# Nanobody mutations against a Gulosibacter META domain-containing protein

Target, a META domain-containing protein from Gulosibacter: MPRLPFVGRYVFSALAATAGFLFLTSCSAEEAAPVPSPHGFWGSEASDQPNLSFSGDTVHGTDGCNRLNGTWRHDVNDRIRFEEITSTRMHCDWVNTWLEELDTAVIHGDEMHVFNSSGVEIGTLTKN

Starting binder, a 112-residue nanobody (VHH): EVQLVESGGGLVQAGGSLRLSCVASGITLSTYARAWYRQPPGNERDWVATIQGGHTSYADSVKGRFTVSRDNAKNTLYLQMNSLEPEDTATYYCWDFDYDIWGQGTLVTVSS

Computed backbone of the complex, before any changes:
Amino acid sequence: MPRLPFVGRYVFSALAATAGFLFLTSCSAEEAAPVPSPHGFWGSEASDQPNLSFSGDTVHGTDGCNRLNGTWRHDVNDRIRFEEITSTRMHCDWVNTWLEELDTAVIHGDEMHVFNSSGVEIGTLTKN
Amino acid sequence: EVQLVESGGGLVQAGGSLRLSCVASGITLSTYARAWYRQPPGNERDWVATIQGGHTSYADSVKGRFTVSRDNAKNTLYLQMNSLEPEDTATYYCWDFDYDIWGQGTLVTVSS
């Protein structure tokens, strides 16, 4: 059921520009401080290694075993929140599938730090 | 374009055996992983077996009875199913990791 979960094409807030004296000349876009974008590829393409690829509001990747698919959005404090992540639910005894527990992430330089739903950091992915 | 086509399903008595085949076209067999899933009547699709990078892995319910293998020259994935039980009754699907595509499925019915 693919719908835009964020109201109106994932706009983050109204522009703080001019009030509606004559016209609301403000575009719907608000210029915020640069927020690190997750777009691109994080991790490794090597077999049994985790990775994520971000494009638009979607994310695809693997925990080294399972294919992961879903969406993402920015949350408060520029945190990345993963939403509706599906997994192929296989077991690979030879793989540490830590990424399957992903819930949120933050970007520091070339590293994406990934957290589970309890707020515990579960691993990092290096930008490629 | 790319397709996966399963075959080899049918009706078999409990304790019997079947070999399923999944022929891929429009893609090469050099993908990370290929897998078998099954969907029992009225239930969700469940993972059965995976072959990835020379490793194989199985759901607990089929370990020791099912064997997944592949033949790169024929671009074909196999599932050998032995000691079949009525609980193995399902439509069996082939899945490819890289293309994230499914075959049409092949029905296996295991009668008691």
């Amino acid at each position: 059921m693919p719908r835009l979960p964020f109201v109106g094409r994932y706009v983050f807030s109204a522009l703080a520009a001019t009030a509606g004296f004559l016209f609301l000349t403000s575009c719907s876009a608000e210029e915020a401080a640069p927020v690190p974008s997750p777009h691109g590829f994080w991790g490794s393409e090597a077999s049994d290694q985790p990775n994520l690829s971000f494009s638009g509001d979607t994310v695809h990747g693997t925990d080294g075993c399972n294919r992961l698919n879903g969406t993402w959005r920015h949350d408060v404090n520029d945190r990345i929140r993963f939403e509706e992540i599906t997994s192929t639910r296989m077991h690979c005894d030879w793989v540490n599938t830590w990424l399957e527990e992903l819930d949120t992430a933050v970007i520091h330089g070339d590293e994406m730090h990934v957290f589970n739903s309890s707020g515990v950091e579960i691993g990092t992915l290096t930008k490629n | 374009e790319v397709q996966l086509v399963e075959s080899g399903g049918g009706l078999v008595q409990a304790g019997g055996s079947l070999r399923l085949s999944c022929v891929a076209s429009g893609i090469t067999l050099s993908t990370y992983a290929r897998a078998w899933y099954r969907q029992p009547p009225g239930n969700e699709r469940d993972w059965v077996a995976t072959i990835q990078g020379g490793h194989t892995s199985y759901a607990d319910s089929v370990k020791g009875r099912f064997t997944v293998s592949r033949d790169n020259a024929k671009n074909t994935l196999y599932l050998q199913m032995n000691s079949l039980e009525p609980e193995d009754t399902a439509t069996y699907y082939c899945w490819d990791f890289d293309y994230d595509i499914w075959g049409q499925g092949t029905l296996v019915t295991v009668s008691s």

The site combined the target's strand residues around T62 and R67 with neighboring loops, including G64–N66 and T88–V95. In the starting model, the nanobody's CDR3 covered target R67, its CDR2 lay against W94, and its framework met T88–H91. Numbering is sequential along each chain and follows no antibody scheme.

The structures, like every gain, loss or lack of change described here, were computed rather than measured. All mutations were in the binder, each variant being built on the best design so far and compared with it.

## Q52K

Q52K ranked far lower than the starting design. In CDR2, Q52 had hydrogen-bonded to the target's D48 and G64 backbone while resting against W94. The variant could not be placed reliably on the target. Lysine might seem a natural partner for D48, but its longer, charged side chain may have suited these surroundings less well than a neutral amide.

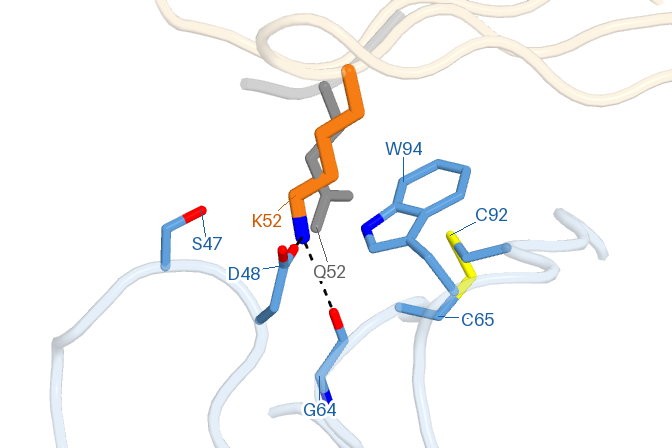
Q52K near target D48, G64 and W94, with the old side chain in gray, the new one in orange and target residues in blue. The close-ups each come from a single predicted structure, whose polar contacts are dashed; the description keeps to bonds found in a majority of the models.

## F97W

F97W underperformed the starting design in silico. F97, in CDR3, lay against target T62 and R67 and hydrogen-bonded to R67 through its own backbone. Tryptophan kept these interactions and added a hydrogen bond to the target's C65 backbone. The contacts therefore did not explain the drop, though the larger ring may have been an awkward fit.

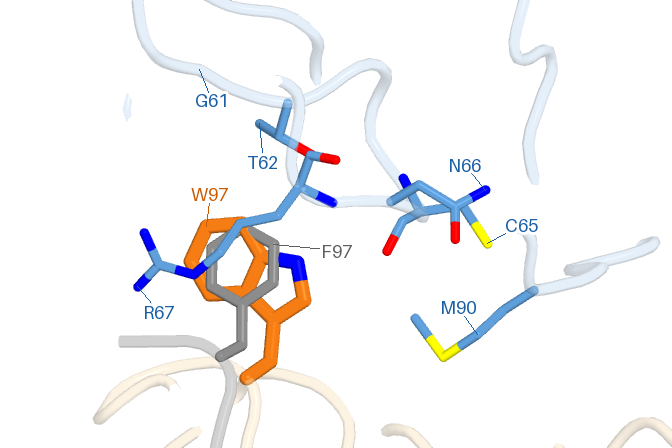
F97W beside target T62, C65 and R67.

## W95E

W95E was computed to be highly unfavorable. The CDR3 tryptophan had spanned target R67, T88 and M90, and without it no dependable pose emerged. Glutamate could in principle pair with the arginine, but it probably could not replace the broad surface of the indole ring.

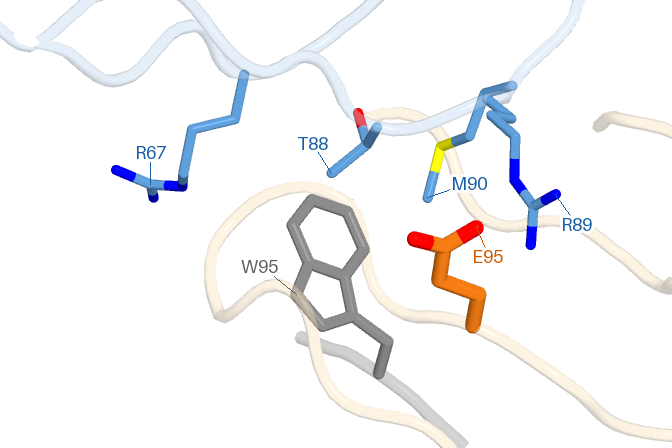
W95E with target R67, T88 and M90.

## S57Y

S57Y was predicted to weaken binding sharply. The CDR2 serine had touched target W94 and hydrogen-bonded to the H91 backbone. With tyrosine the binding mode became uncertain, perhaps because there was too little room for an aromatic ring so close to the target loop.

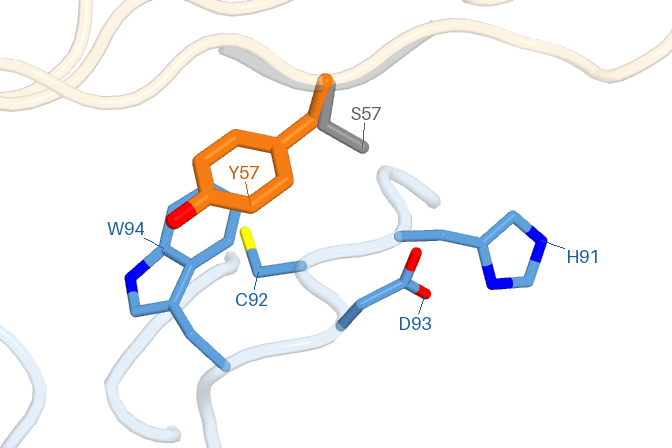
S57Y, laid onto the earlier design's pose, near target H91 and W94.

## W95T

W95T ranked far below the starting design and yielded no trustworthy complex. Threonine is much too short to cover target R67, T88 and M90 as tryptophan had. Since a neutral replacement fared as poorly as an acidic one, loss of the large ring was the likely common cause.

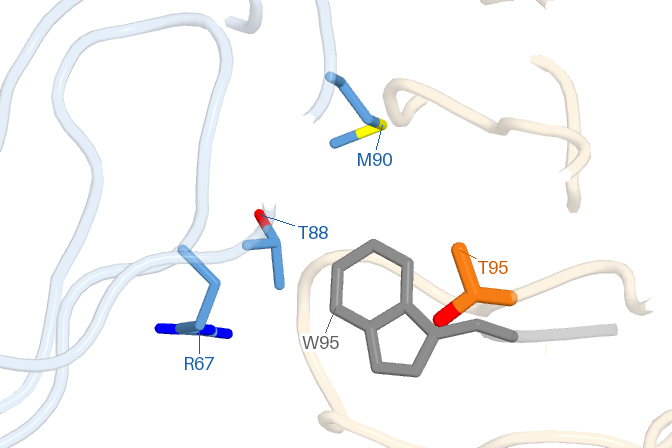
W95T with target R67, T88 and M90.

## S57A

S57A outperformed the starting design in silico and became the best design so far. Alanine gave up the hydrogen bond to the target's H91 backbone but stayed in contact with W94. Burying a hydroxyl costs it its interactions with water, and the bond may not have repaid that cost. Together with S57Y, this suggested a preference for a small, nonpolar side chain.

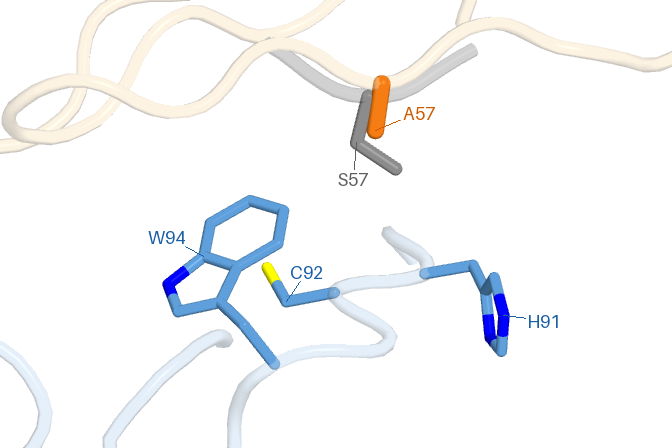
S57A next to target H91, C92 and W94.

## Y32S and D100N

Y32S with D100N was computed to be strongly unfavorable relative to the S57A design. In that design, Y32 of CDR1 hydrogen-bonded to the target's E45 backbone and leaned on S47, while D100 of CDR3 formed a salt bridge with target R67. The variant lost both the ring and the negative charge, and its pose was unresolved. Either mutation could have been responsible.

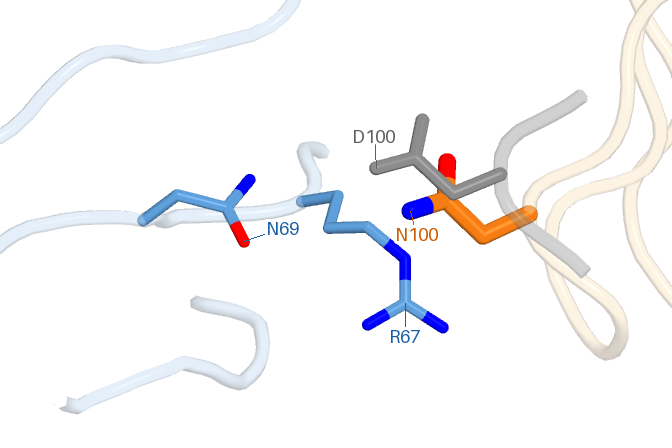
D100N near target R67 and N69.

## T50I and T56S

The combination of T50I and T56S ranked much lower, with no reliable placement on the target. Both positions are in CDR2, where T50 had sat against target M90 and T56 had only grazed W94. Isoleucine often suits a methionine neighbor, but its extra bulk may have crowded this one. This variant alone could not separate the two mutations.

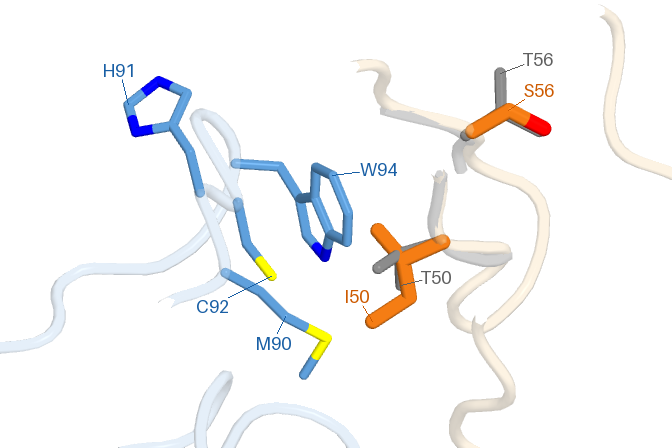
T50I and T56S, laid onto the earlier design's pose, near target M90 and W94.

## A57P and F97L

A57P plus F97L underperformed by a wide margin in silico and gave no credible pose. Proline constrained the backbone where A57 had met target W94, and leucine removed the flat ring that had lain against target T62 and R67. Both were plausible liabilities, and their shares of the loss were unknown.

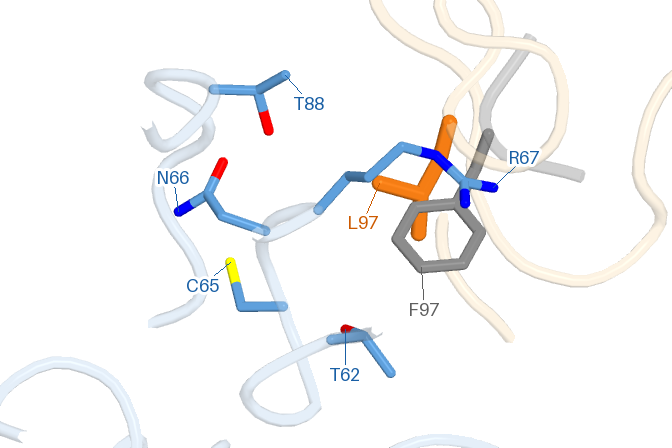
F97L with target T62, N66 and R67.

## H55F

A large loss of binding was predicted for H55F. In CDR2, H55 had rested against target W94. Phenylalanine is also aromatic, yet the complex could no longer be modelled with confidence. The smaller size or the polarity of histidine may have mattered, although its contact with W94 did not show which.

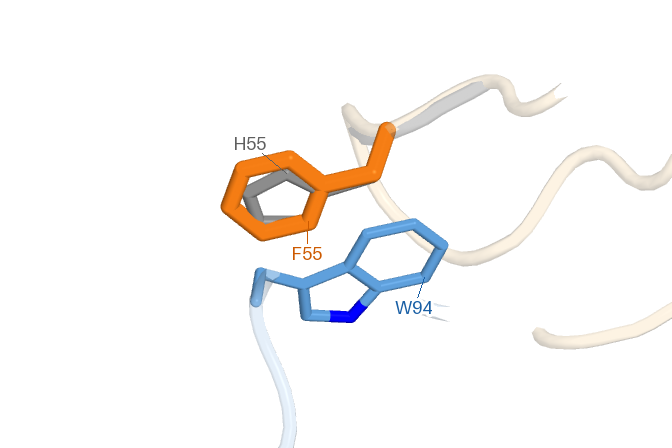
H55F, laid onto the earlier design's pose, beside target W94.

## D100H

D100H ranked far lower than the S57A design and left the pose in doubt. Aspartate had lain against target R67 and formed a salt bridge with it, which histidine cannot do. Made on its own, this mutation pointed to a need for negative charge opposite the arginine.

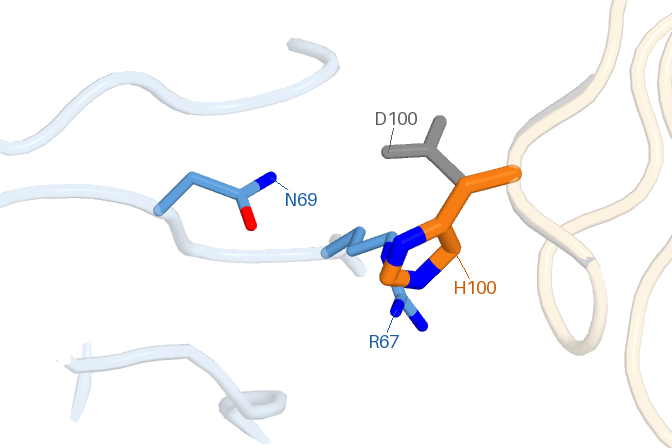
D100H, laid onto the earlier design's pose, near target R67 and N69.

## T50S and D100E

T50S with D100E was predicted to strengthen binding, and both joined S57A in the best design so far. Serine kept only marginal contact with target M90. Glutamate preserved the salt bridge and packing with target R67, and also reached H60 and N69, hydrogen-bonding to both and lying against H60. Binder F97 gained contact with target N66 as well. The longer reach of the acid was an attractive explanation, but neither mutation was tested alone.

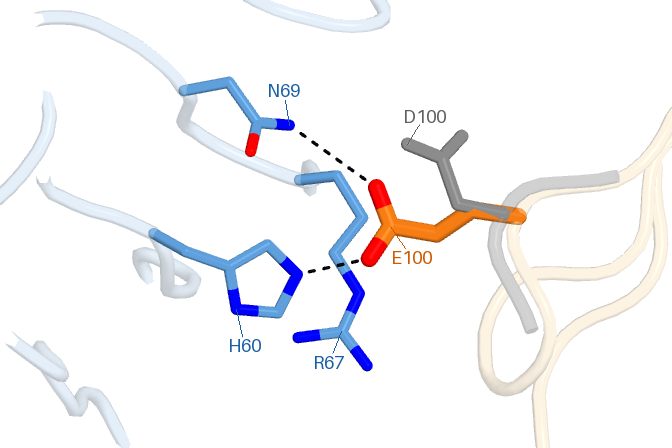
D100E with target H60, R67 and N69.

## D98N

D98N ranked higher still and was carried forward. This CDR3 position only brushed target R67, whether as aspartate or asparagine. The gains appeared in CDR1, where T31 formed a hydrogen bond to target S47 and Y32 recovered its bond to the E45 backbone. Removing a negative charge may have let the binder settle closer to this acidic target loop, but any such effect was indirect.

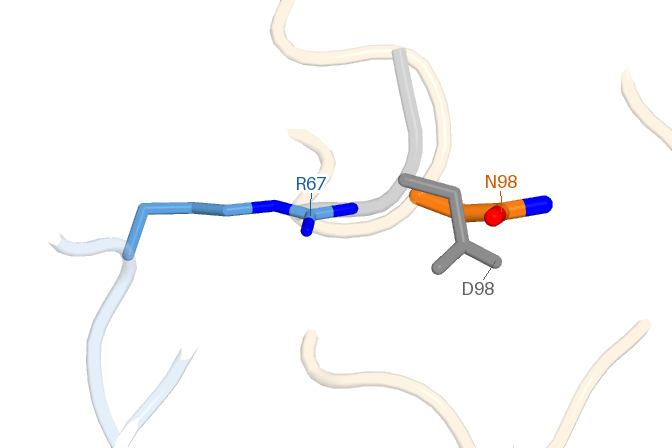
D98N near target R67.

## F97W

On the design carrying S57A, T50S, D100E and D98N, F97W was computed to be unfavorable. Tryptophan again held on to target T62 and R67 and bonded to the C65 backbone, and the backbone of binder N98 gained a bond to R67. However, position 97 lost contact with target N66, binder T31 lost a hydrogen bond to S47, and binder E100 no longer lay against H60. The larger ring seemed to gain its bond at the expense of the surrounding fit.

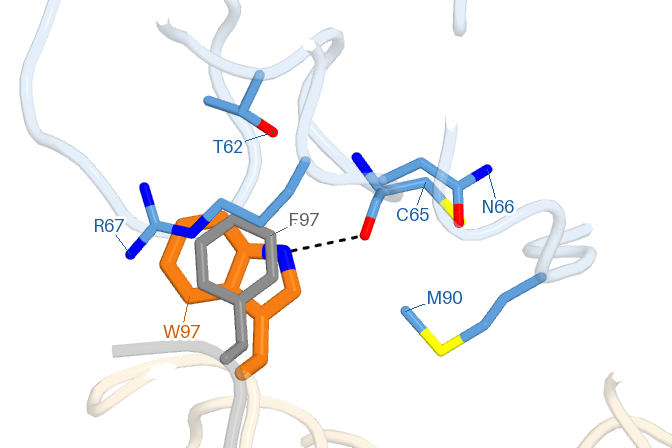
F97W among target T62, C65, N66 and R67.

## H55W

H55W underperformed the best design so far in silico. The binder adopted a different pose, in which tryptophan met target V95 and N96 instead of the W94 that histidine had touched. Neither of the larger aromatics tried here had preserved the modelled binding mode, which suggested limited room beside W94.

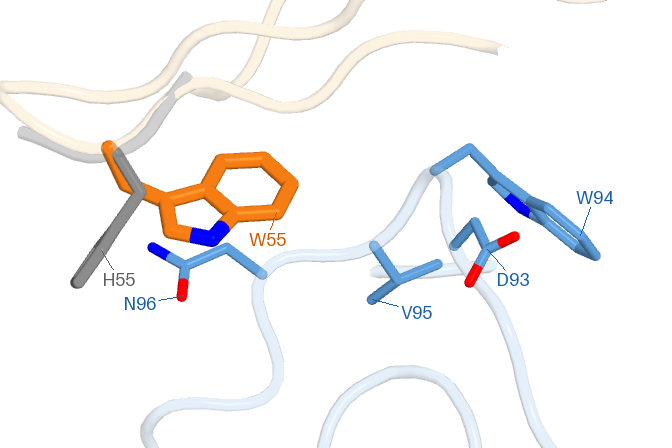
H55W near target W94, V95 and N96, with the old binder laid onto the new pose.

## T56S

T56S was computed to be essentially neutral and was not kept. Serine, like threonine, made only glancing contact with target W94, so the missing methyl group apparently mattered little. This made T50I the likelier cause of the earlier drop with T50I and T56S, although the backgrounds differed.

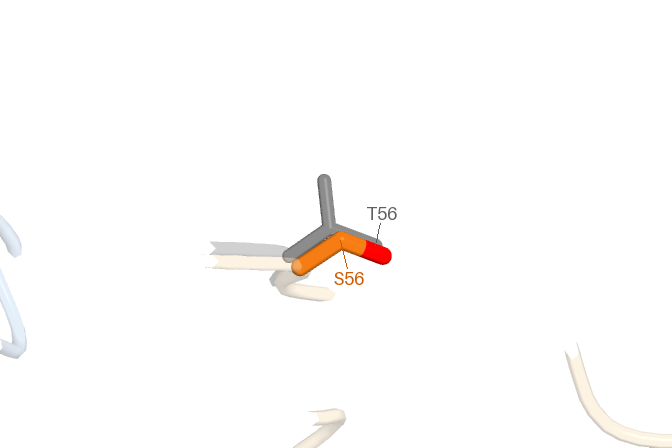
T56S, with no target residue close enough to be drawn.

## Q52K

Q52K ranked far below the best design so far, again without a dependable pose. By this stage Q52 no longer bonded to target D48, but it still hydrogen-bonded to the G64 backbone and rested against W94. The repeated drop suggested that the poor fit of lysine at G64 and W94 mattered more than any bond to D48.

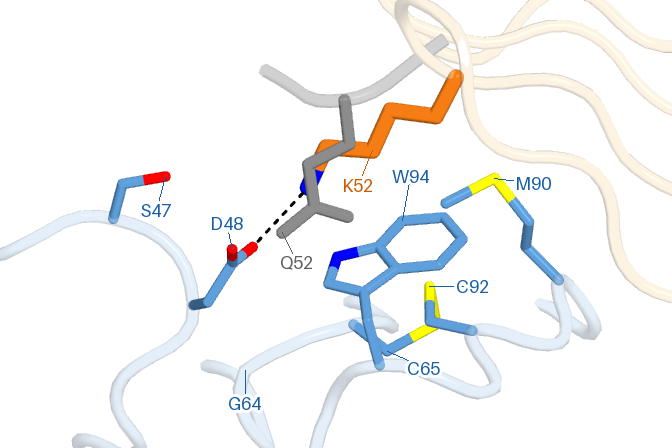
Q52K near target D48, G64 and W94.

## Q52K and F97W

Together, Q52K and F97W were predicted to weaken binding greatly, and the complex could not be placed with confidence. The variant replaced both the amide facing target G64 and W94 and the ring covering target T62, N66 and R67. Each mutation had been unfavorable alone, and the size of this loss resembled that of Q52K.

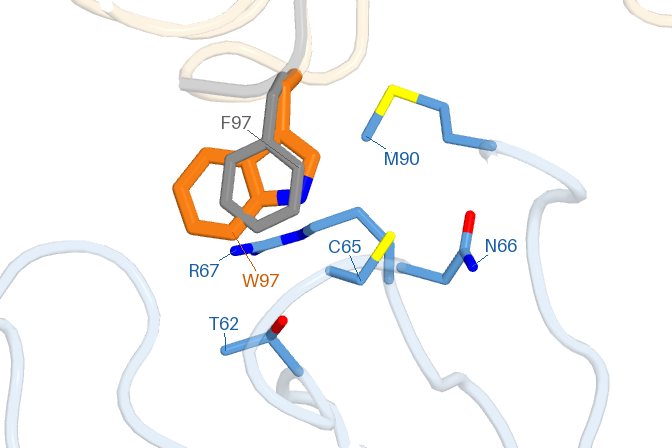
F97W, from the variant with Q52K, near target T62, N66 and R67.

## The final design and the target's preferences

The best design overall carried T50S, S57A, D98N and D100E: EVQLVESGGGLVQAGGSLRLSCVASGITLSTYARAWYRQPPGNERDWVASIQGGHTAYADSVKGRFTVSRDNAKNTLYLQMNSLEPEDTATYYCWDFNYEIWGQGTLVTVSS

It ranked far higher than the start, with a moderately confident predicted interface.

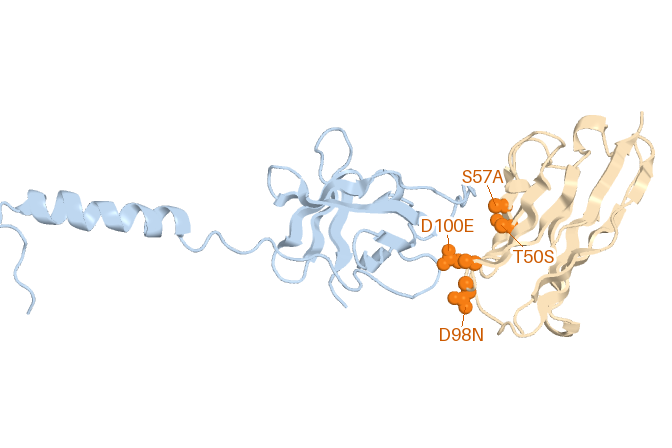
The final complex, with the target in pale blue, the binder in pale orange and the side chains that differ from the start as orange spheres.

The predictions favored a binder that surrounded target R67 with two rings and an acid. That meant tryptophan at 95, also covering target T88 and M90, phenylalanine at 97, also covering T62 and N66, and a carboxylate at 100. Glutamate at 100, which reached target H60, was favorable in combination with serine at 50. Nearby, neutral asparagine was preferred to aspartate at 98.

Around target W94, the favored binder residues were glutamine at 52, histidine at 55 and alanine at 57, while 56 accepted serine or threonine. Binder T31 and Y32 met the target's E45–S47 loop, and binder A33, Y37, R45, D46 and W47 lined T88–H91, with D46 forming a salt bridge to R89. None of these supporting positions was tested alone.

The predictions argued against shrinking W95, removing the charge at 100, putting lysine at 52, or adding bulk at 55, 57, 97 and probably 50. Close fit appeared to count for more than an extra hydrogen bond, since S57A lost one and ranked higher while F97W gained one and ranked lower.